The target is a DUF4242 domain-containing protein from Polyangiaceae, and the sequence used here may be a single domain of it. The site combines a largely hydrophobic patch of strands with the helices and loops around it, and the binder is a nanobody.

Target sequence: MHIAFVVHVVKGLDPEELLSDETKRETQAVLMSMEDAAKMGFSASGVQVKPGQEACLIVVAKRDAPWIARALEQHDKVAGFQQVDVNIG

Starting nanobody: QLQLQESGPGLVKPSETLSLTCTVSGGSGSSAFLLLSWIRQPPGKGLEWIGHIFNGVNTNYNPSLENRVTISVDTSKNQFSLKLSSVTAADTAVYYCARANSLGGGRLYYDYRGQGTLVTVSS

In silico complex, binder last:
Amino acid sequence: MHIAFVVHVVKGLDPEELLSDETKRETQAVLMSMEDAAKMGFSASGVQVKPGQEACLIVVAKRDAPWIARALEQHDKVAGFQQVDVNIG
Amino acid sequence: QLQLQESGPGLVKPSETLSLTCTVSGGSGSSAFLLLSWIRQPPGKGLEWIGHIFNGVNTNYNPSLENRVTISVDTSKNQFSLKLSSVTAADTAVYYCARANSLGGGRLYYDYRGQGTLVTVSS
């Protein structure tokens, strides 16, 4: 079972820098741009992308979601994030 | 730590079906299977994306191949597979399985990739 975070980041942040190498290894989280997620058939209800910010998805197993949330809370380039339900289309 | 390894026949006859399996091991579990891709590199050419599968069910294929390609997952065996039907010599390539992330603007990032397996299509 997977969950997703919509993550709003400071303009210009390289998405590869959003999660540490340790976090990526331990959670196997997948980063996706919002554009590419839509092309791959991913659907998330309730998502609104604010003008002037960049957004991406982090998709992860439900059991690892607390680790991802803690990492995002501590990241000084993250403007905000919200957990969304994963709809697979 | 996460490891991907391709397996399957190295020689396939024209008109037959190329069948490859990727075994995924050493990861933290089900997240390793979120976005899995097959790519290939024909001799002397660049990498070509074949397709990928998201969350074990949602497939997307290269339009030039889509009528011949099937990608599937068997989570009970920690494997995912490629079938490419009606092969010709043009399908001779090194085939790789990979775990992907997407970076926007059509860019994919493969954070884990197998070492590749050569498949030759020949009579």

Residues are numbered sequentially along each chain, without an antibody numbering scheme. All structures are computed, and each change in binding reflects a model's assessment of the predicted interface rather than a measurement.

Initially, the nanobody's CDR1 lies against target residues including His2, Gln28 and Val30, CDR2 meets Met32 and Ile88, and CDR3 reaches Glu16, Leu31 and Asp36. Each candidate is built from the best design so far, the incumbent, and compared with it.

The first candidate combines S31F and N101A. Binder Ser31 hydrogen-bonds to the backbone of target Thr27 and rests against Gln28, while binder Asn101 bonds to the backbone of target Leu31. Predicted affinity falls, and the model cannot place the nanobody reliably. Both substitutions remove a polar group that holds the target's main chain, so either could be responsible.

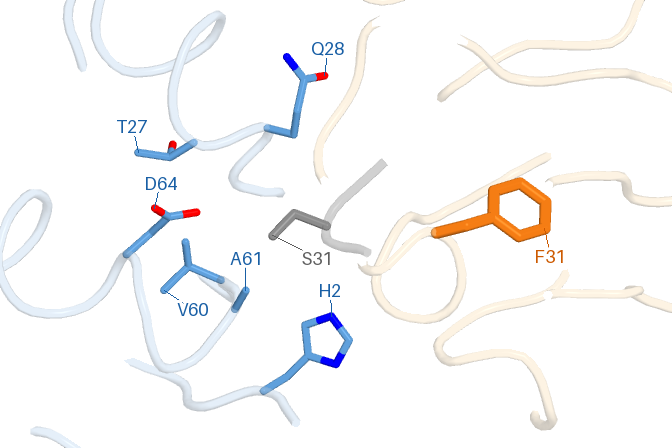
S31F laid onto the incumbent's pose near target Thr27 and Gln28, with the old side chain gray, the new one orange and target residues blue. In every panel, a dashed line is a polar contact in that particular model; the description keeps to bonds found in a majority of the models.

Next come N55L in CDR2 and G104R in CDR3. Asn55 touches target Ile88, and the backbone of Gly104 bonds to target Asp36. Computed binding goes up sharply, making this the incumbent. Leu55 meets target Phe42 and forms a main-chain hydrogen bond with Gly89, while Arg104 makes a salt bridge to target Asp14 and leans on Glu16. Binder Asn101 now pairs with target Leu31 backbone to backbone. Added hydrophobic contact and charge pairing both plausibly help, though their shares cannot be separated.

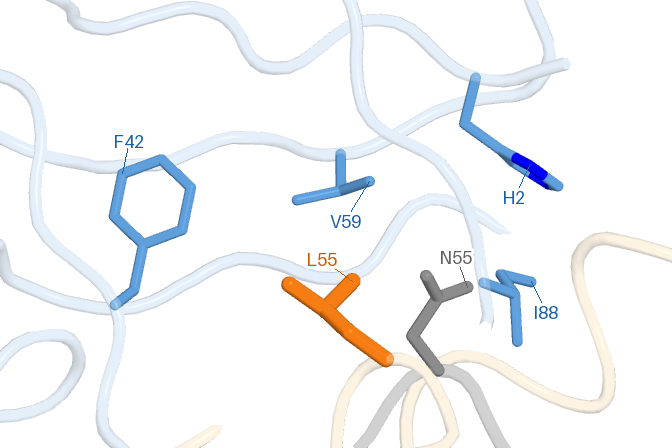
N55L beside target His2, Phe42, Val59 and Ile88.

S28E and L55T alter a serine that hydrogen-bonds to target Arg63 and the new leucine against target Phe42. The result is a large predicted loss, with no dependable binding geometry. Glutamate near arginine looks attractive, but it may be too long for serine's place, and threonine offers less hydrophobic surface than leucine.

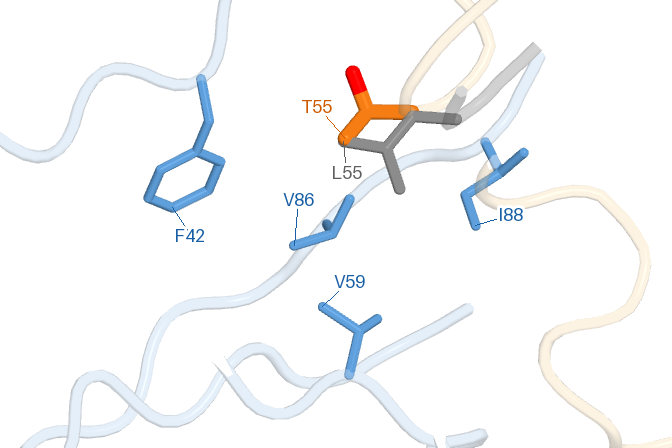
L55T near target Phe42, Val59, Val86 and Ile88.

Within CDR1, S30T is paired with L34N. Ser30 only grazes the target, whereas Leu34 sits against target His2, Val30, Val59 and Ile88. Predicted affinity is far lower, and the pose becomes uncertain. L34N is the likelier cause, since it puts an amide on a mostly nonpolar surface with little to satisfy its hydrogen bonds.

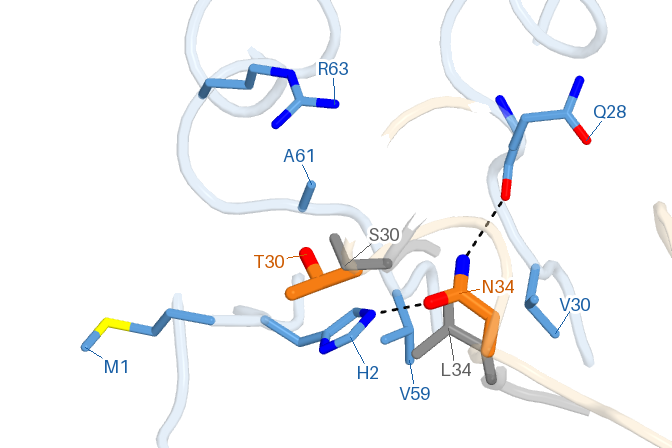
L34N and S30T with target His2, Val30, Val59 and Arg63.

N60Y, on its own, enlarges a CDR2 residue that brushes target Lys39 and Met40. Computed binding is essentially unchanged, and the incumbent stays. The tyrosine only skims target Met40, suggesting that a bigger side chain at this rim finds little to hold.

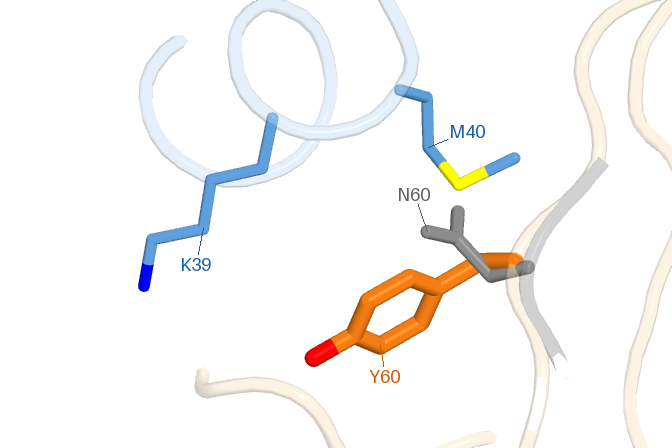
N60Y next to target Lys39 and Met40.

L35V shortens a CDR1 leucine lying against target Val30 and Met40. Predicted affinity decreases steeply, and no convincing complex emerges. Here a single substitution accounts for the result. Valine is still hydrophobic, so the position probably depends on leucine's reach or shape.

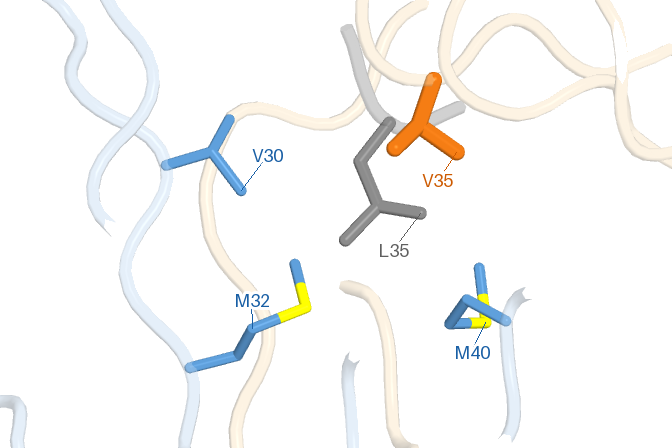
L35V facing target Val30, Met32 and Met40.

In CDR3, R99S and N101K change two residues that hold the target's main chain, Arg99 at target Gln28 and Asn101 at target Leu31. Computed binding goes down a long way, leaving the nanobody's placement unresolved. Serine probably cannot span the distance that arginine does. Lysine could in principle keep a backbone bond, but its length and charge may disturb the loop.

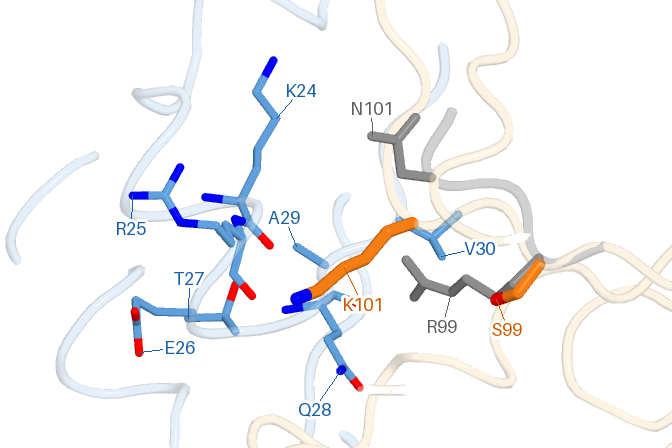
R99S and N101K laid onto the incumbent's pose near target Gln28, Ala29 and Val30.

L103I exchanges a CDR3 leucine for its isomer. In the incumbent, Leu103 shares a main-chain hydrogen bond with target Leu31 and nestles against Met32, Asp36 and Met40. Predicted affinity rises, and the substitution is carried forward. Ile103 has the same partners, so contacts alone do not explain the gain. Branching close to the backbone may favor the extended shape needed to pair with a target strand.

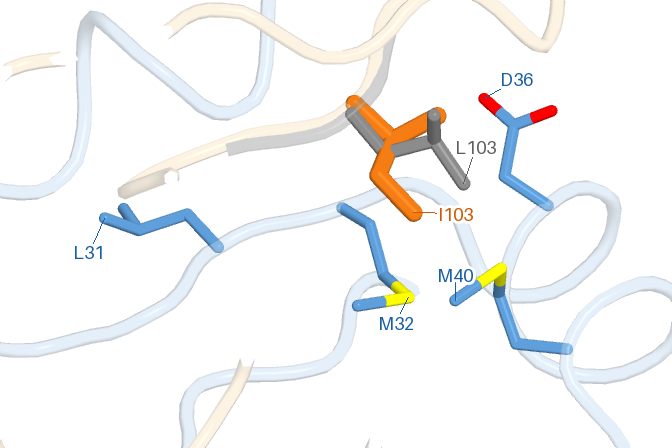
L103I among target Leu31, Met32, Asp36 and Met40.

I103H then puts a polar ring in place of that isoleucine, beside the target's Met32 and Met40. Predicted affinity is much lower. His103 lies against target Glu16 instead, giving up both the methionines and the bond to Leu31. An aliphatic side chain appears better suited to seating this part of CDR3.

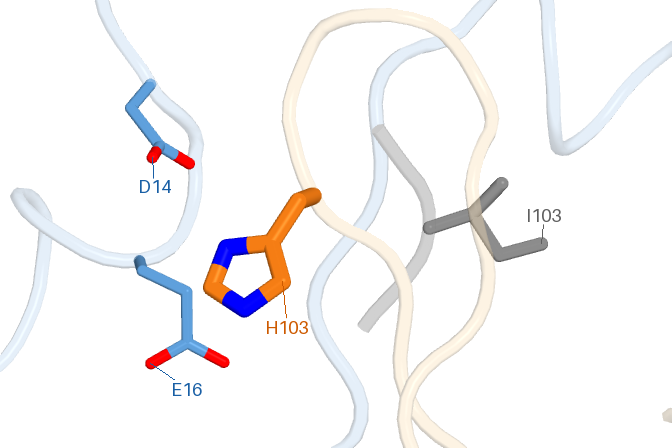
I103H near target Asp14 and Glu16, with the old binder laid onto the new pose.

D111I replaces a CDR3 aspartate that has only a glancing contact with target Gln28. A large predicted loss follows. Ile111 makes no lasting contact, and in CDR2 the binder's Leu55 and Val57 lose their interactions with target Gly89. The local contacts give no explanation, though the aspartate may support the shape of its own loop.

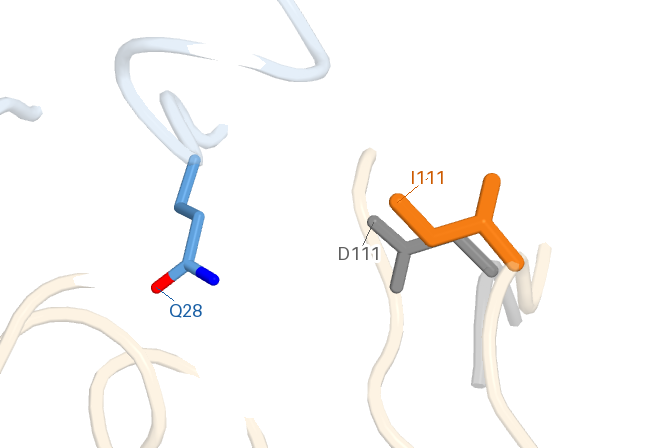
D111I with target Gln28.

Another candidate joins L36W to N58V. Leu36 in CDR1 has no consistent partner on the target, while Asn58 in CDR2 rests on target Met40 and Gly41. Predicted affinity falls sharply, and the model settles on no clear pose. Tryptophan might crowd the nanobody's own structure, or valine might fit poorly where the amide sits.

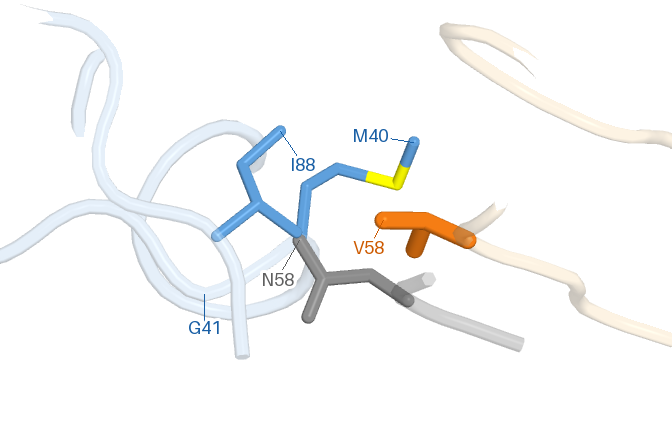
N58V beside target Met40, Gly41 and Ile88.

N60Y returns, now in the incumbent carrying Ile103, where Asn60 still lies at the fringe of target Lys39 and Met40. This time computed binding goes down. Tyr60 merely brushes target Lys39, while binder Leu55 trades its bond to target Gly89 for contact with Val86 and Ile88. A substitution that is neutral in one background can evidently carry a cost in another.

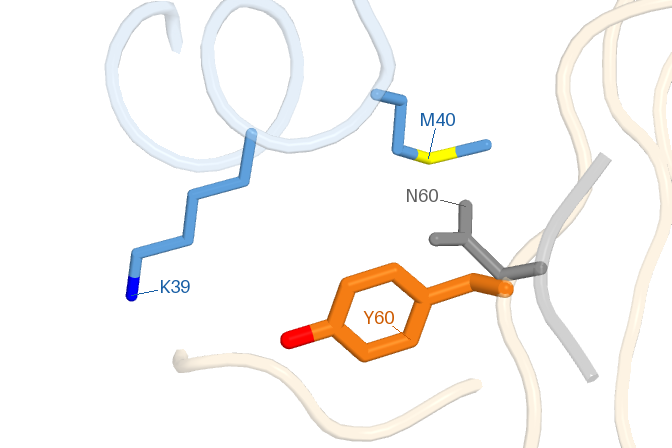
N60Y shown with target Lys39 and Met40.

N101V and R104G change the asparagine paired with target Leu31 and the arginine paired with target Asp14. Predicted affinity decreases greatly, with no trustworthy pose. Glycine cannot make the salt bridge, but the starting design docks with glycine there, so the valine may well contribute.

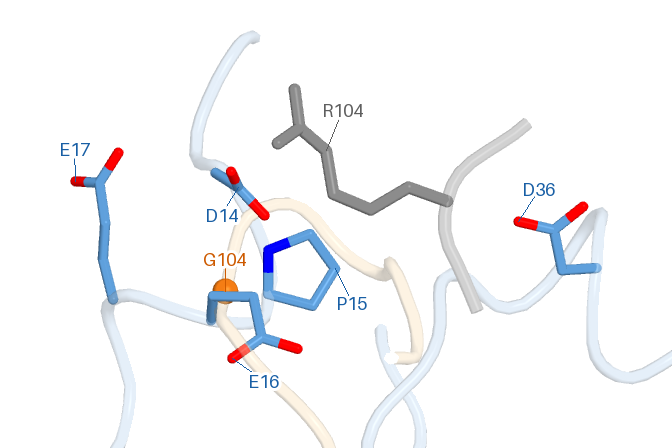
R104G laid onto the incumbent's pose near target Asp14, Glu16 and Asp36.

S102F and R104K act on the same stretch, where Ser102 hydrogen-bonds to target Glu16 and Arg104 bridges to target Asp14. The predicted loss is large. Phe102 presses against target Pro15, Glu16 and Leu31 without the hydrogen bond, and Lys104 scarcely reaches target Asp14. Because lysine keeps the positive charge, one reading is that the bulky ring displaces the loop.

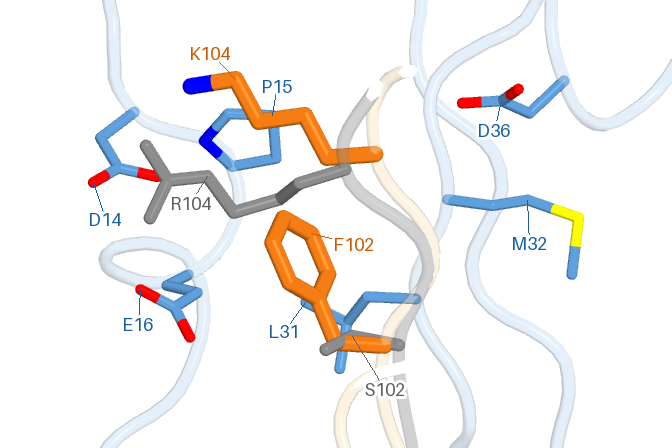
S102F and R104K with target Asp14, Pro15, Glu16 and Leu31.

Back in CDR1, A32I and L35I replace an alanine in faint contact with target Gln28 and the leucine on target Val30. Computed binding goes down steeply, and the complex is no longer modelled with confidence. As with valine earlier, branching near the backbone may be unwelcome at binder position 35, although extra bulk at position 32 could also matter.

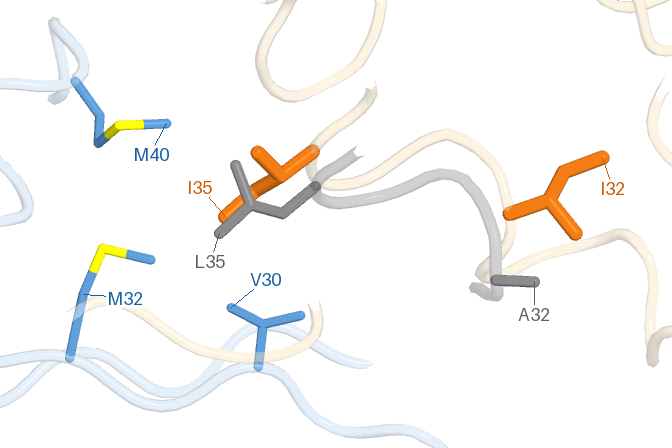
L35I and A32I near target Val30, Met32 and Met40.

F33Y and G105Y introduce tyrosines into CDR1 and CDR3. Phe33 lightly touches target Ile88, and the backbone of Gly105 bonds to target Asp36. Predicted affinity is lower. Tyr105 preserves that bond, whereas Tyr33 has no stable target contact and its neighbor Leu34 loses target Ile88. This points tentatively to a disturbance in CDR1.

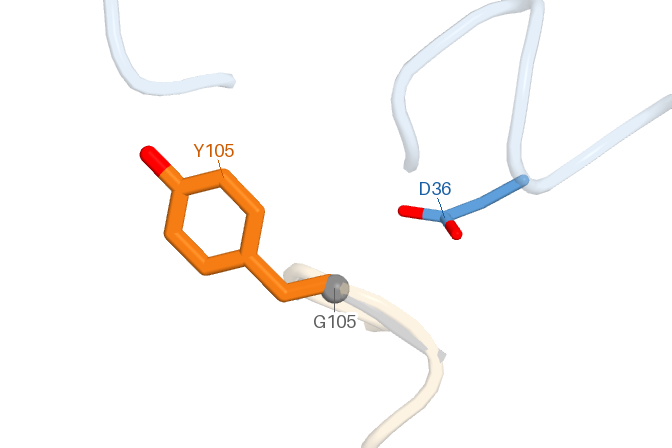
G105Y beside target Asp36.

G105Y appears again, now with S28A. Gly105 bonds to target Asp36, and Ser28 holds target Arg63 through both side chain and backbone. Predicted affinity stays about level, so neither substitution is kept. Tyr105 retains its bond, Ala28 loses those to target Arg63, and binder Tyr112 gains one to target Gln28. Unless opposing effects cancel, the serine is dispensable and F33Y is the likelier source of the previous loss.

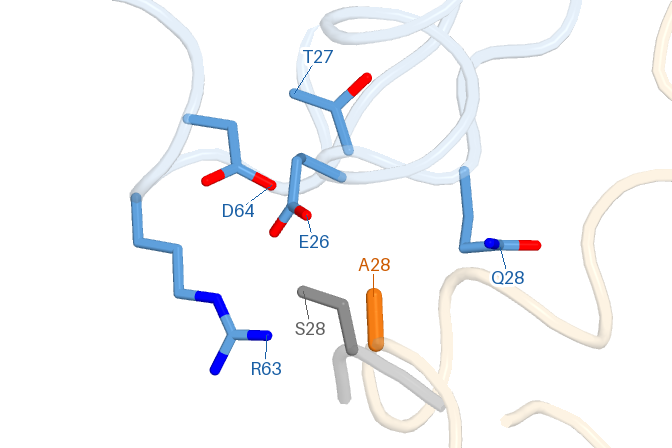
S28A near target Glu26, Gln28 and Arg63.

L55F is combined with R104K. In the incumbent, Leu55 makes a main-chain bond with target Gly89, and Arg104 forms the salt bridge to target Asp14. Predicted affinity increases, and this candidate becomes the incumbent. Phe55 gives up the backbone bond but lies against target His2, Val86 and Ile88, while binder Phe54 and Val57 also close onto Ile88. Lys104 keeps the salt bridge. Broader hydrophobic packing by CDR2 is the probable benefit, though neither substitution is tested alone. Lysine's acceptance here also casts more suspicion on S102F in the earlier pairing.

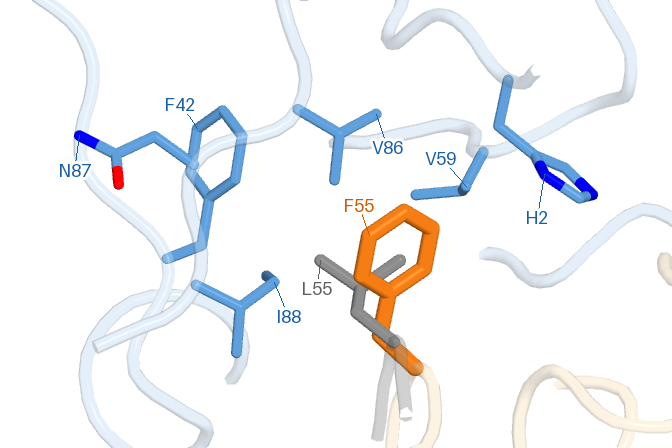
L55F among target His2, Phe42, Val86 and Ile88.

This incumbent is the best design of the series. It differs from the start by N55F, L103I and G104K, its predicted affinity is far higher, and its interface is modelled with confidence.

Final nanobody: QLQLQESGPGLVKPSETLSLTCTVSGGSGSSAFLLLSWIRQPPGKGLEWIGHIFFGVNTNYNPSLENRVTISVDTSKNQFSLKLSSVTAADTAVYYCARANSIKGGRLYYDYRGQGTLVTVSS

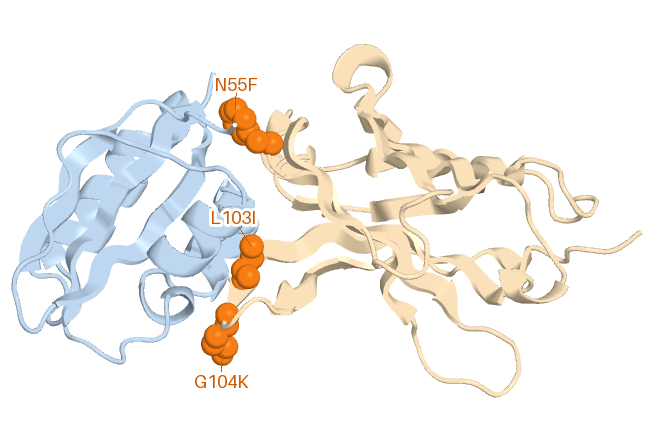
The whole final complex, with the target pale blue, the binder pale orange and the side chains that differ from the start as orange spheres.

The predictions favor a binder that covers this target's hydrophobic surface with closely fitting side chains. In CDR1, that means leucines at 34 and 35 over target Val30 and its surroundings. In CDR2, it means a large nonpolar residue at 55, with phenylalanine against target Val86 and Ile88 in the best design. In CDR3, position 103 does best as isoleucine against target Met32 and Met40.

Around that core, the favored designs hold the target's backbone at Gln28 through binder Arg99, and at Leu31 through the main chain of binder Asn101 and Ile103. They meet the target's acidic edge with a small hydrogen-bonding residue at 102, facing Glu16, and with lysine or arginine at 104, facing Asp14.

The predictions argue against valine at binder position 35, histidine at 103 and isoleucine in place of Asp111, even though that aspartate hardly meets the target. Paired substitutions also suggest avoiding a polar residue at 34, a small polar one at 55 and a bulky ring at 102. The changes tried at binder positions 28, 60 and 105 bring no predicted gain, so this target appears to reward a precise hydrophobic fit and a well-placed positive charge more than added bulk at the rim.